# Fitting a nanobody to the helices of a homing endonuclease

A surface that mixes greasy side chains with acidic ones poses a chemical problem. A binder gains from covering the hydrocarbon, but pays for every charged or polar group it takes out of water without supplying a new partner. The site here, on a LAGLIDADG homing endonuclease from Rotaria sp. Silwood2, is such a surface, built from helices and the loops between them.

The target sequence, possibly one domain of the protein: MQQKLNSIQKFDRHSNPKIWLKHIIEKFDLLQLSSPERNELISEILTGDALIWYIEQQDDMPTFITFMKNFLQYFDIPSLKTDSSKKFNSRTILLKESEDTITNCLRNQLLIMNLEKLQKYSGK

The starting binder, a 116-residue nanobody: QVQLVESGGGLVQPRGSLRLSCAASGFTVTDYHMSWYRQAPGKEREMVSTILKGSPRTNYSDSVKGRFTISRDNAKNTVYLHMNSLKPEDTAVYYCNAKRRGSSPWGQGTQVTVSS

A model of the two together, with the target as the first chain:
């Protein structure tokens, strides 16, 4: 597990948060990590001020879903412009793919959580 | 009972060194993120350094990087902050904190004063 995580660039504010989070989701999917396992690894994929932020705020983020939402809310700064790039480029396409990956992950994590609640009630 | 006790604070001259200790009881220091915070008069408390639970990984604020070193002695259940090249702006009460989900005990603090 640790060896496979060593290839991940840790987040410290110097990369685009949506693009970074897409790569994390893809890596966690490849490793077939459960939602609790993903949540336990968050401190391993952050560094610098982002790690400080996470340690201080982790009680507000009890799940990987809540981490993803709070992470984007805090780090995804819309200061990147009113000036829509007048030309499509690979960066714009990568951002769209990142948004789709994150949205699909949120949807899937929420579905898993709902199915687990139904199983708990039916198993009594 | 969970308890954290800081010690090692005092008065020191600029460019001097100090070692702070944080002795823990009621829990194992490797099960928590162990952090040093400081609060100078009139300022908000800030995290200075952390050593991560279950890991030798450490993290430092930019203001102390290269001058301070956090370490953990598992046999003594104690965390240290080695402070070198001290400056008057390092003057503060230093607090030890242990953190994991649902638990964040604090020590009472130890005063560090660097004479100008």
């Amino acid at each position: 597990m640790q060896q496979k995580l060593n290839s991940i660039q840790k987040f410290d504010r110097h990369s685009n948060p949506k693009i970074w989070l897409k790569h994390i989701i893809e890596k966690f999917d490849l490793l077939q990590l459960s939602s609790p396992e993903r949540n336990e690894l968050i401190s391993e994929i952050l560094t610098g001020d982002a790690l400080i932020w996470y340690i201080e705020q982790q009680d507000d983020m009890p799940t990987f879903i809540t981490f993803m939402k709070n992470f984007l809310q805090y780090f995804d700064i819309p200061s990147l412009k009113t000036d829509s790039s007048k030309k499509f480029n690979s960066r714009t396409i990568l951002l769209k793919e990142s948004e789709d990956t994150i949205t699909n992950c949120l949807r899937n994590q929420l579905l898993i959580m709902n199915l687990e609640k139904l199983q708990k009630y039916s198993g009594k | 009972q969970v308890q954290l006790v800081e010690s090692g604070g005092g008065l020191v001259q600029p460019r001097g060194s100090l070692r702070l200790s944080c002795a823990a009881s009621g829990f194992t220091v490797t099960d928590y993120h162990m952090s040093w915070y400081r609060q100078a008069p009139g300022k908000e408390r800030e995290m200075v350094s952390t050593i991560l639970k279950g890991s030798p990984r450490t993290n430092y604020s930019d203001s102390v990087k290269g001058r301070f070193t956090i370490s953990r002695d598992n046999a003594k259940n104690t965390v240290y902050l080695h402070m070198n090249s001290l400056k008057p702006e390092d003057t503060a009460v230093y607090y030890c904190n242990a953190k994991r989900r649902g638990s964040s005990p604090w020590g009472q603090g130890t005063q560090v004063t660097v004479s100008s």

All structures and binding effects here are computed predictions, not measurements. Numbering is sequential along each chain and follows no antibody scheme. Each mutant is made from the best design so far, called the template, and compared with it.

## The binding loops and the helix around target Ile55

The first mutant changes His33 to Tyr, Lys99 to Phe and Gly102 to His. In the template, His33 rests on target Ile55, Lys99 lies against target Ile55 and Gln58, and the Gly102 backbone hydrogen-bonds to target Asp59. The predicted direction for binding is downward.

Tyr33 meets target Ile55 and Gln58 and hydrogen-bonds to Ser43, but Phe99 only grazes the helix and His102 has no lasting partner. Binder Arg101 also loses its bonds to target Tyr54 and Gln58. These losses may outweigh what the tyrosine adds.

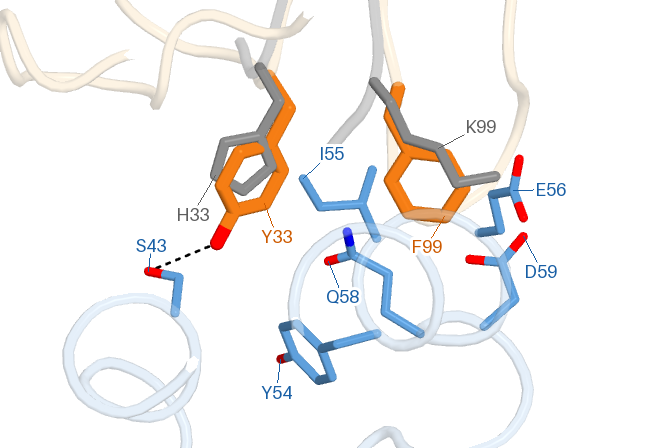
His33 to Tyr and Lys99 to Phe near target Ser43, Ile55 and Gln58, with old side chains gray, new ones orange and target residues blue. These views use one predicted model apiece and draw its polar contacts as dashes; the discussion ignores those that don't recur across predictions.

Next come His33 to Asn, Asn59 to Leu and Gly102 to Ser. His33 and Gly102 touch target Ile55 and Asp59, while Asn59 hydrogen-bonds to the backbone of target Gly48 and leans on Leu51. If these substitutions are introduced, binding is expected to weaken sharply. The binder has no reliable placement, so its new contacts are unknown. Leucine's side chain cannot hydrogen-bond, which is one possible cause.

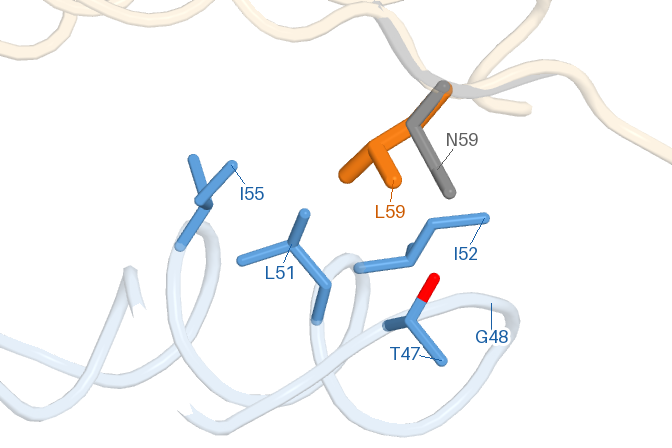
Asn59 to Leu, laid onto the template's pose, near target Thr47, Gly48 and Leu51.

Another mutant combines Arg57 to Gln, Asn59 to Tyr and Lys99 to Thr. Arg57 hydrogen-bonds to the backbone of target Ser43 and Leu46, despite lying against the like-charged Lys10. Asn59 and Lys99 sit at target Gly48 and Ile55. All told, this mutant is modelled to bind far more weakly, and no clear pose emerges. Any relief from removing the charge repulsion appears too small to cover the losses.

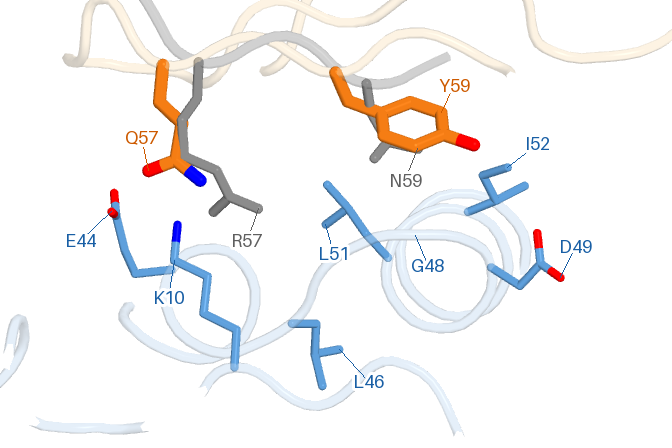
Asn59 to Tyr and Arg57 to Gln near target Lys10, Leu46, Gly48 and Leu51.

The next set is His33 to Asn, Pro56 to Gly and Gly102 to Tyr. His33 and Gly102 meet target Ile55 and Asp59, whereas Pro56, in the CDR2 loop, has no stable contact. Compared with the template, the trio is predicted to enhance affinity, and all three substitutions are carried forward.

Asn33 merely brushes the target, and Gly56 and Tyr102 make no lasting contact. However, binder Ser55 and Asn59 gain hydrogen bonds to target Glu44 and Thr47, even as binder Arg101 loses its own. Glycine may free CDR2 to settle against the target, though its effect is not isolated.

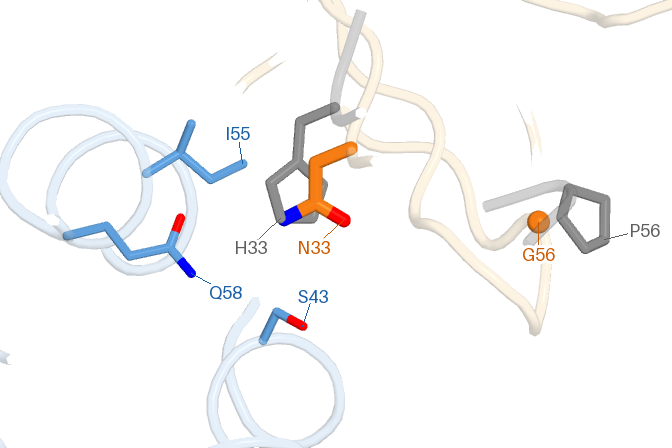
His33 to Asn and Pro56 to Gly, with target Ser43, Ile55 and Gln58.

## Around target Leu51, and out to CDR1

Now the substitutions are Leu52 to Glu, Asn59 to Asp and Arg101 to Phe. Leu52 covers target Ser43 and Leu51, Asn59 bonds to target Thr47 and Gly48, and Arg101 skims target Asp59. In the prediction, this mutant binds less tightly than the template.

The binder docks differently, with Glu52 and Asp59 disengaged and Phe101 on target Asp29. New carboxylates are plausibly unwelcome against an already acidic surface.

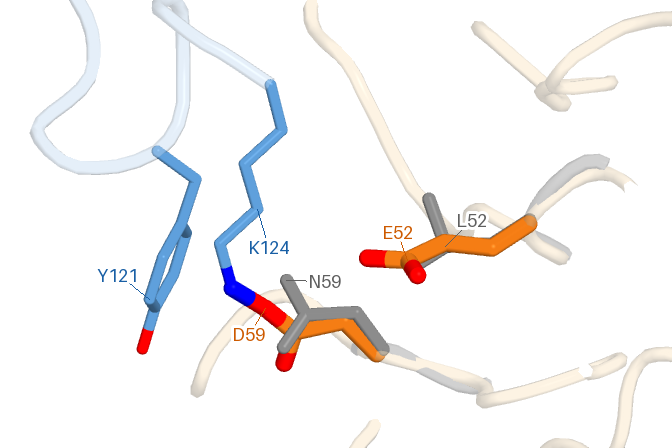
Asn59 to Asp and Leu52 to Glu, with the old binder laid onto the new pose, near target Tyr121 and Lys124.

Asn33 to Glu, Asn59 to Leu and Arg101 to Pro follow. Asn33 lightly touches target Ser43, Ile55 and Gln58, Asn59 holds target Thr47 and Gly48, and Arg101 is just within reach of target Asp59. Predicted binding heads steeply downward, with no dependable pose. Added negative charge, lost hydrogen bonds and a proline constraining CDR3 could each contribute.

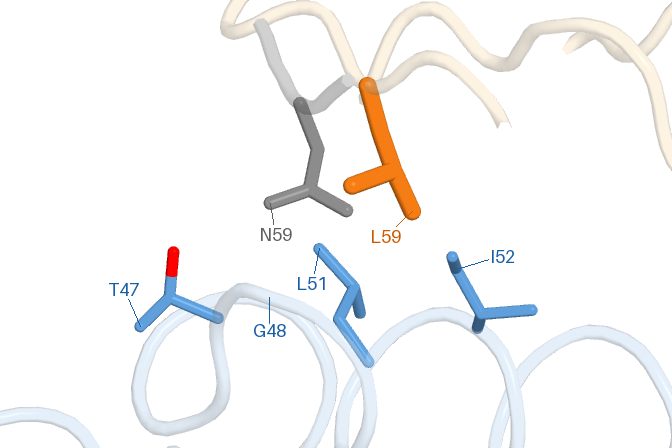
Asn59 to Leu beside target Thr47, Gly48, Leu51 and Ile52.

Val29 to Phe alters a CDR1 residue with no regular target contact. If it is introduced, binding is predicted to improve, so Phe29 joins the template.

The phenylalanine does not engage the target either. Yet binder Lys99 now lies against target Gln58, and binder Arg101 recovers hydrogen bonds to target Tyr54 and Gln58. The effect looks indirect, perhaps through packing within the nanobody that positions CDR3.

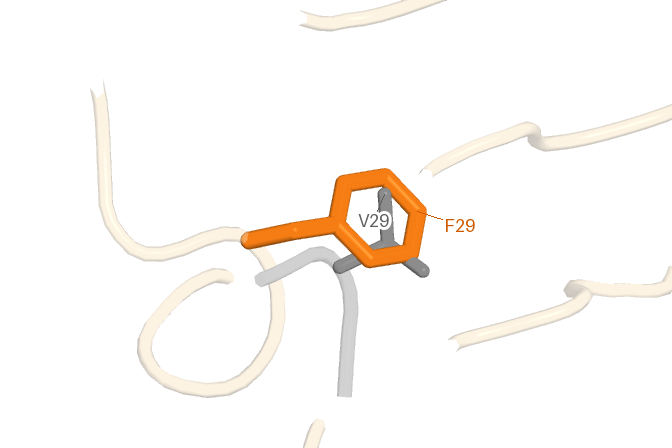
Val29 to Phe, with no target residue close enough to draw.

Leu52 to Asp changes a side chain that now rests on target Ser43. All told, this mutant is computed to bind much more weakly, and it finds no settled position. Here a single substitution is responsible. Aspartate probably both removes nonpolar packing and puts a negative charge near target Glu44, a reading that also fits the earlier Glu52 mutant.

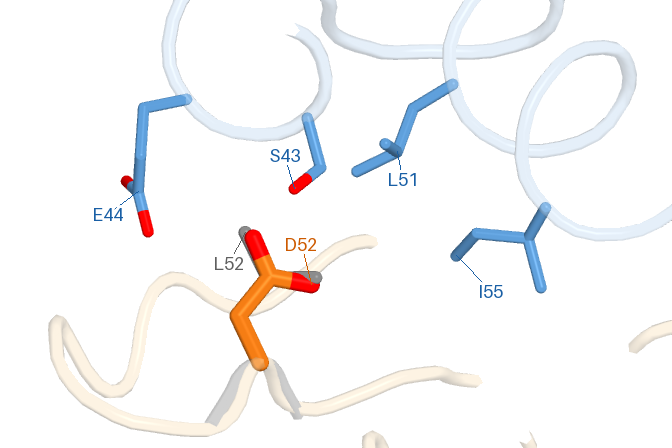
Leu52 to Asp, laid onto the template's pose, near target Ser43, Glu44 and Leu51.

## The acidic flanks at target Glu44 and Asp59

Within CDR2, the next mutant makes Leu52 to His, Arg57 to Trp and Asn59 to Gln. Leu52 touches target Ser43, Asn59 bonds to target Thr47 and Gly48, and Arg57 now supplements its bonds to the target backbone with a salt bridge to Glu44. Compared with the template, the set is predicted to reduce affinity greatly. No trustworthy pose results, perhaps because tryptophan cannot reproduce arginine's charge or its spread of hydrogen-bond donors.

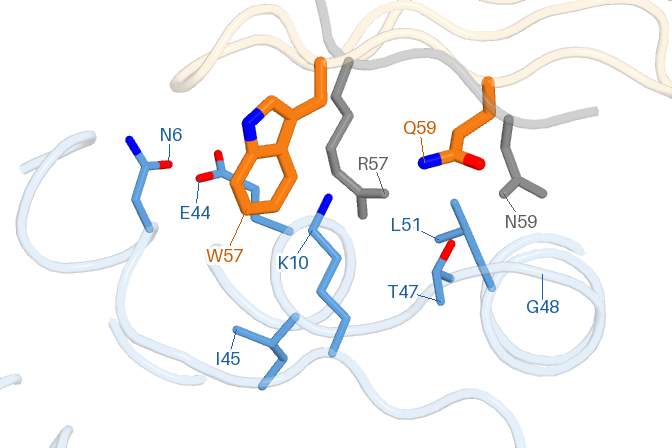
Arg57 to Trp and Asn59 to Gln near target Lys10, Glu44, Thr47 and Gly48.

Arg57 to Ile, Lys99 to Arg and Arg101 to Thr span both flanks. Arg57 and Lys99 form salt bridges with target Glu44 and Asp59, and Arg101 bonds to target Tyr54 and the backbone of Gln58 and Met61. Taken as a whole, the mutant is expected to bind far less tightly, and its placement is uncertain. Giving up the arginines at 57 and 101 is a likely cost, which leaves Arg99 impossible to judge separately.

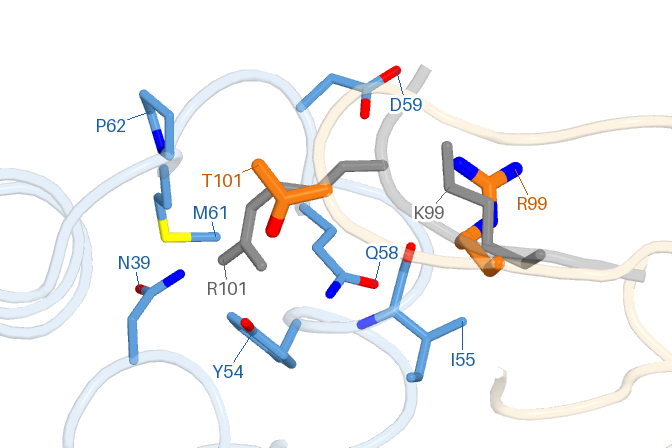
Arg101 to Thr and Lys99 to Arg near target Tyr54, Gln58 and Asp59.

Tyr102 to Arg comes alone. In this template, the tyrosine lies against target Asp59 and hydrogen-bonds to it through both backbone and side chain. Predicted binding stays about level, and the template keeps Tyr102. Arg102 retains only the bond from its backbone, suggesting that the aromatic ring is dispensable.

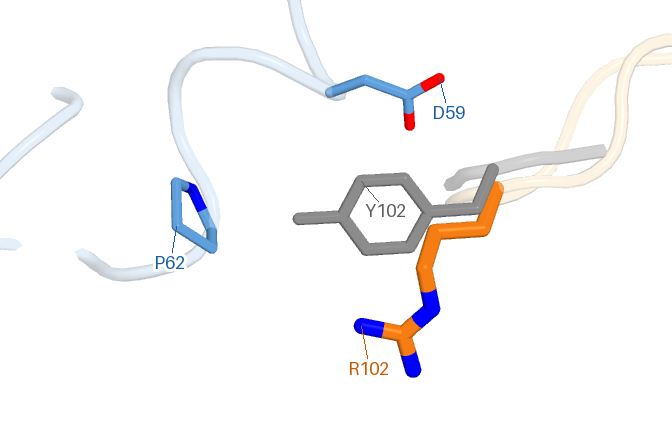
Tyr102 to Arg beside target Asp59 and Pro62.

Next are Ser55 to Tyr, Arg57 to Thr and Arg101 to Asn. Ser55 and Arg57 both engage target Glu44, while Arg101 reaches target Tyr54, Gln58, Met61 and Pro62. If these go in, modelled binding weakens drastically. There is no credible pose to inspect, but the shorter, neutral replacements for arginine probably cannot reach the same partners, and tyrosine may crowd the serine's spot.

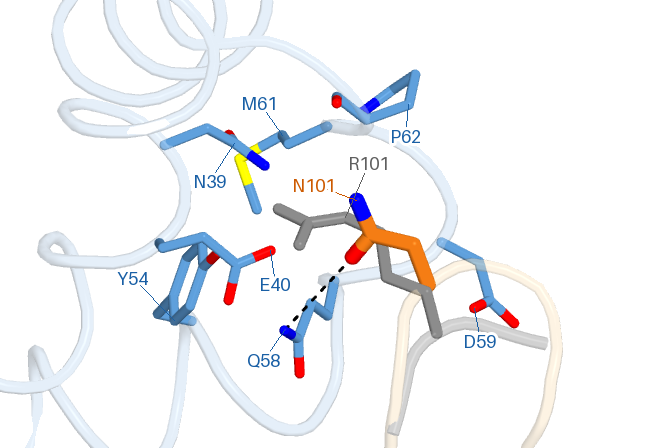
Arg101 to Asn near target Tyr54, Gln58, Met61 and Pro62.

Another mutant carries Asn59 to Thr, Arg100 to Ile and Tyr102 to Leu. Asn59 bonds to target Thr47 and Gly48, Arg100 grazes target Gln58 and Asp59, and Tyr102 holds that same aspartate. All told, it is predicted to bind far more weakly.

Thr59 still touches target Leu51 but makes no hydrogen bonds, and Ile100 and Leu102 find no steady partners. Binder Arg101 also lets go of its bonds to target Tyr54 and Gln58. Thinning the polar contacts of both loops may explain the drop.

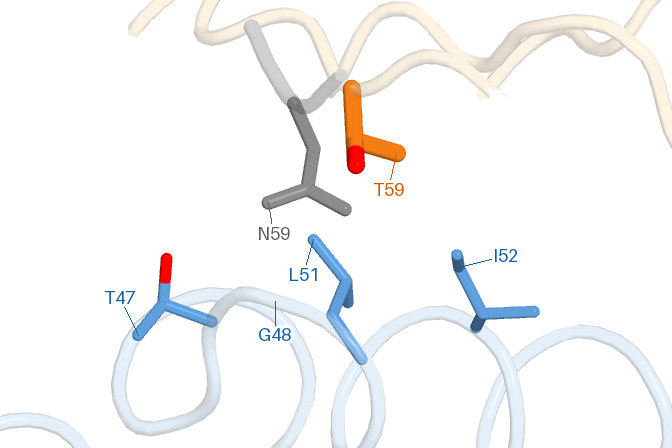
Asn59 to Thr beside target Thr47, Gly48 and Leu51.

Asp31 to Glu arrives with two reversions, Gly56 to Pro and Tyr102 to Gly. Of the old residues, only Tyr102 has a consistent partner, target Asp59. Compared with the template, the combination is predicted to reduce affinity severely.

Glu31 and Pro56 stay off the target, and Gly102 keeps the backbone bond. Binder Ser55 and Asn59 lose their bonds to target Glu44 and Thr47, and binder Lys99 loses its salt bridge. Those CDR2 bonds first appeared alongside Gly56, which supports a role for loop shape, although position 102 changes on both occasions.

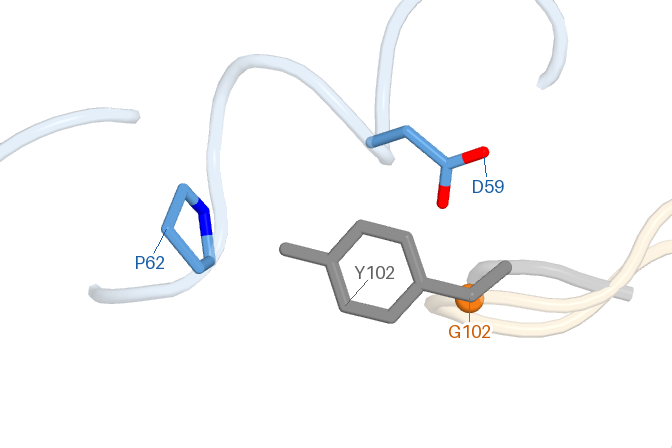
Tyr102 to Gly beside target Asp59 and Pro62.

Then come Arg57 to Tyr, Arg101 to Phe and Tyr102 to Glu, replacing partners of target Glu44, Tyr54 and Asp59, respectively. As modelled, this mutant binds much less tightly than the template.

Tyr57 bonds to target Thr47 and leans on Leu51, while binder Asn59 loses its hydrogen bonds in that area. Phe101 moves to target Asn39 and Glu40, and Glu102 touches target Pro62. Removing arginines while adding a glutamate likely worsens the charge match.

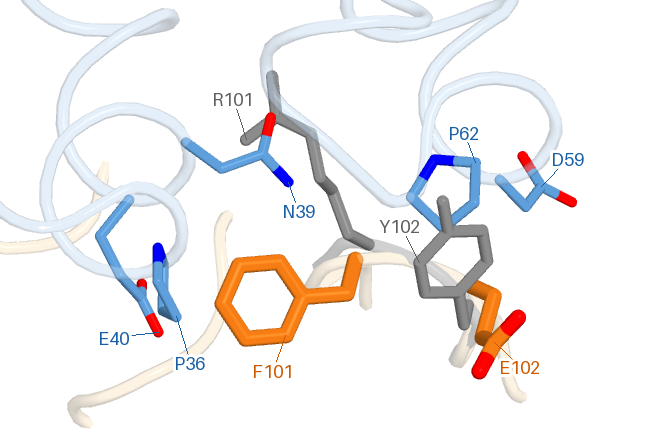
Arg101 to Phe and Tyr102 to Glu, with the old binder laid onto the new pose, near target Asn39, Glu40 and Pro62.

## From the nonpolar center to the rim

The following mutant has Thr30 to Ser, Thr50 to Val and Tyr102 to Ala. Thr30 has no persistent contact, Thr50 sits on target Ile55, and Tyr102 bonds to target Asp59. Predicted binding moves upward, and this mutant becomes the template.

Ser30 remains unengaged, Val50 stays on target Ile55, and Ala102 only skims the surface. Binder Asn33 now presses on target Ile55 and bonds to Gln58, and binder Met47 reaches target Glu56, although binder Tyr37 and Asn59 lose hydrogen bonds. Valine swaps threonine's hydroxyl for a methyl, which should suit an isoleucine neighbor, but the credit cannot be assigned to one substitution.

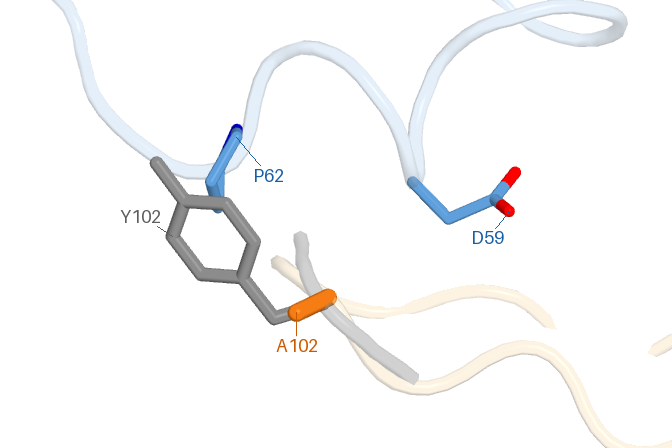
Tyr102 to Ala, with the old binder laid onto the new pose, near target Asp59 and Pro62.

At the rim come Gly54 to Tyr, Ser55 to Thr and Ala102 to Leu. Gly54 brushes target Gln2 and Glu44, Ser55 hydrogen-bonds to that glutamate, and Ala102 lightly meets target Asp59 and Pro62. If these are introduced, binding is expected to weaken, so the template stands.

Tyr54 reaches target Leu5 and Glu44, Thr55 keeps the serine's bonds, and Leu102 rests on target Pro62. Meanwhile, binder Asn33 loses its bond to target Gln58, and binder Lys99 loses those to the backbone of target Ile55 and Glu56. Extra bulk at the edges may shift the fit at the center.

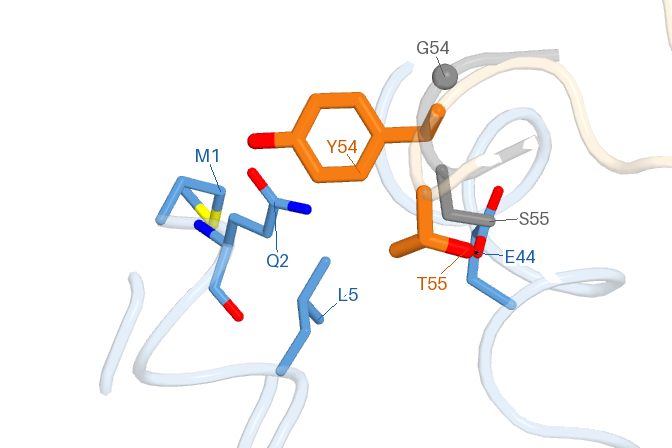
Gly54 to Tyr and Ser55 to Thr near target Gln2, Leu5 and Glu44.

## The whole interface

The best design carries Val29 to Phe, Thr30 to Ser, His33 to Asn, Thr50 to Val, Pro56 to Gly and Gly102 to Ala. It is predicted to bind far better than the starting nanobody, with a confidently modelled interface.

Its sequence: QVQLVESGGGLVQPRGSLRLSCAASGFTFSDYNMSWYRQAPGKEREMVSVILKGSGRTNYSDSVKGRFTISRDNAKNTVYLHMNSLKPEDTAVYYCNAKRRASSPWGQGTQVTVSS

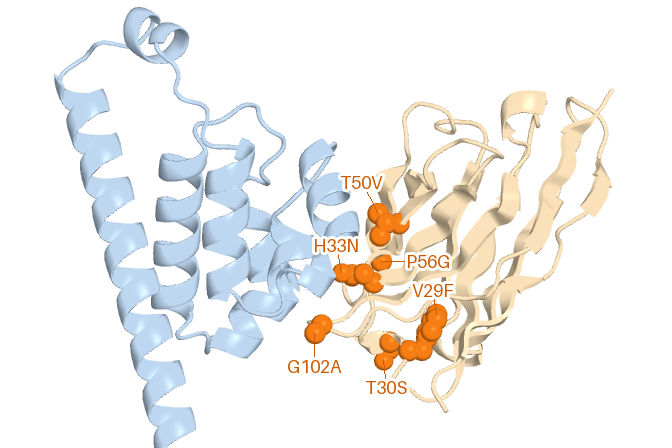
The final complex, with the target pale blue, the binder pale orange and side chains that differ from the start as orange spheres.

The predictions favor a nonpolar center, with binder Met47, Val50 and Leu52 covering target Leu51, Ile52 and Ile55. Beside them, the compact binder Asn33 both packs and hydrogen-bonds.

Around that center, they favor positive charges and hydrogen-bond donors. Binder Lys53, Arg100 and Arg101 end up paired with target Glu40, binder Lys99 with target Asp59, and binder Ser55 with target Glu44. Binder Arg57 grips the target backbone at Ser43, Glu44 and Leu46. Away from direct contact, the binder's Phe29 and possibly Gly56 seem to help position the loops, while position 102 needs no large side chain.

The clearest thing to avoid is an acid at binder position 52. Every mutant replacing Arg57, Asn59, Lys99 or Arg101 also loses predicted affinity, as do those restoring Pro56 or enlarging positions 54 and 55, though always in company with other substitutions.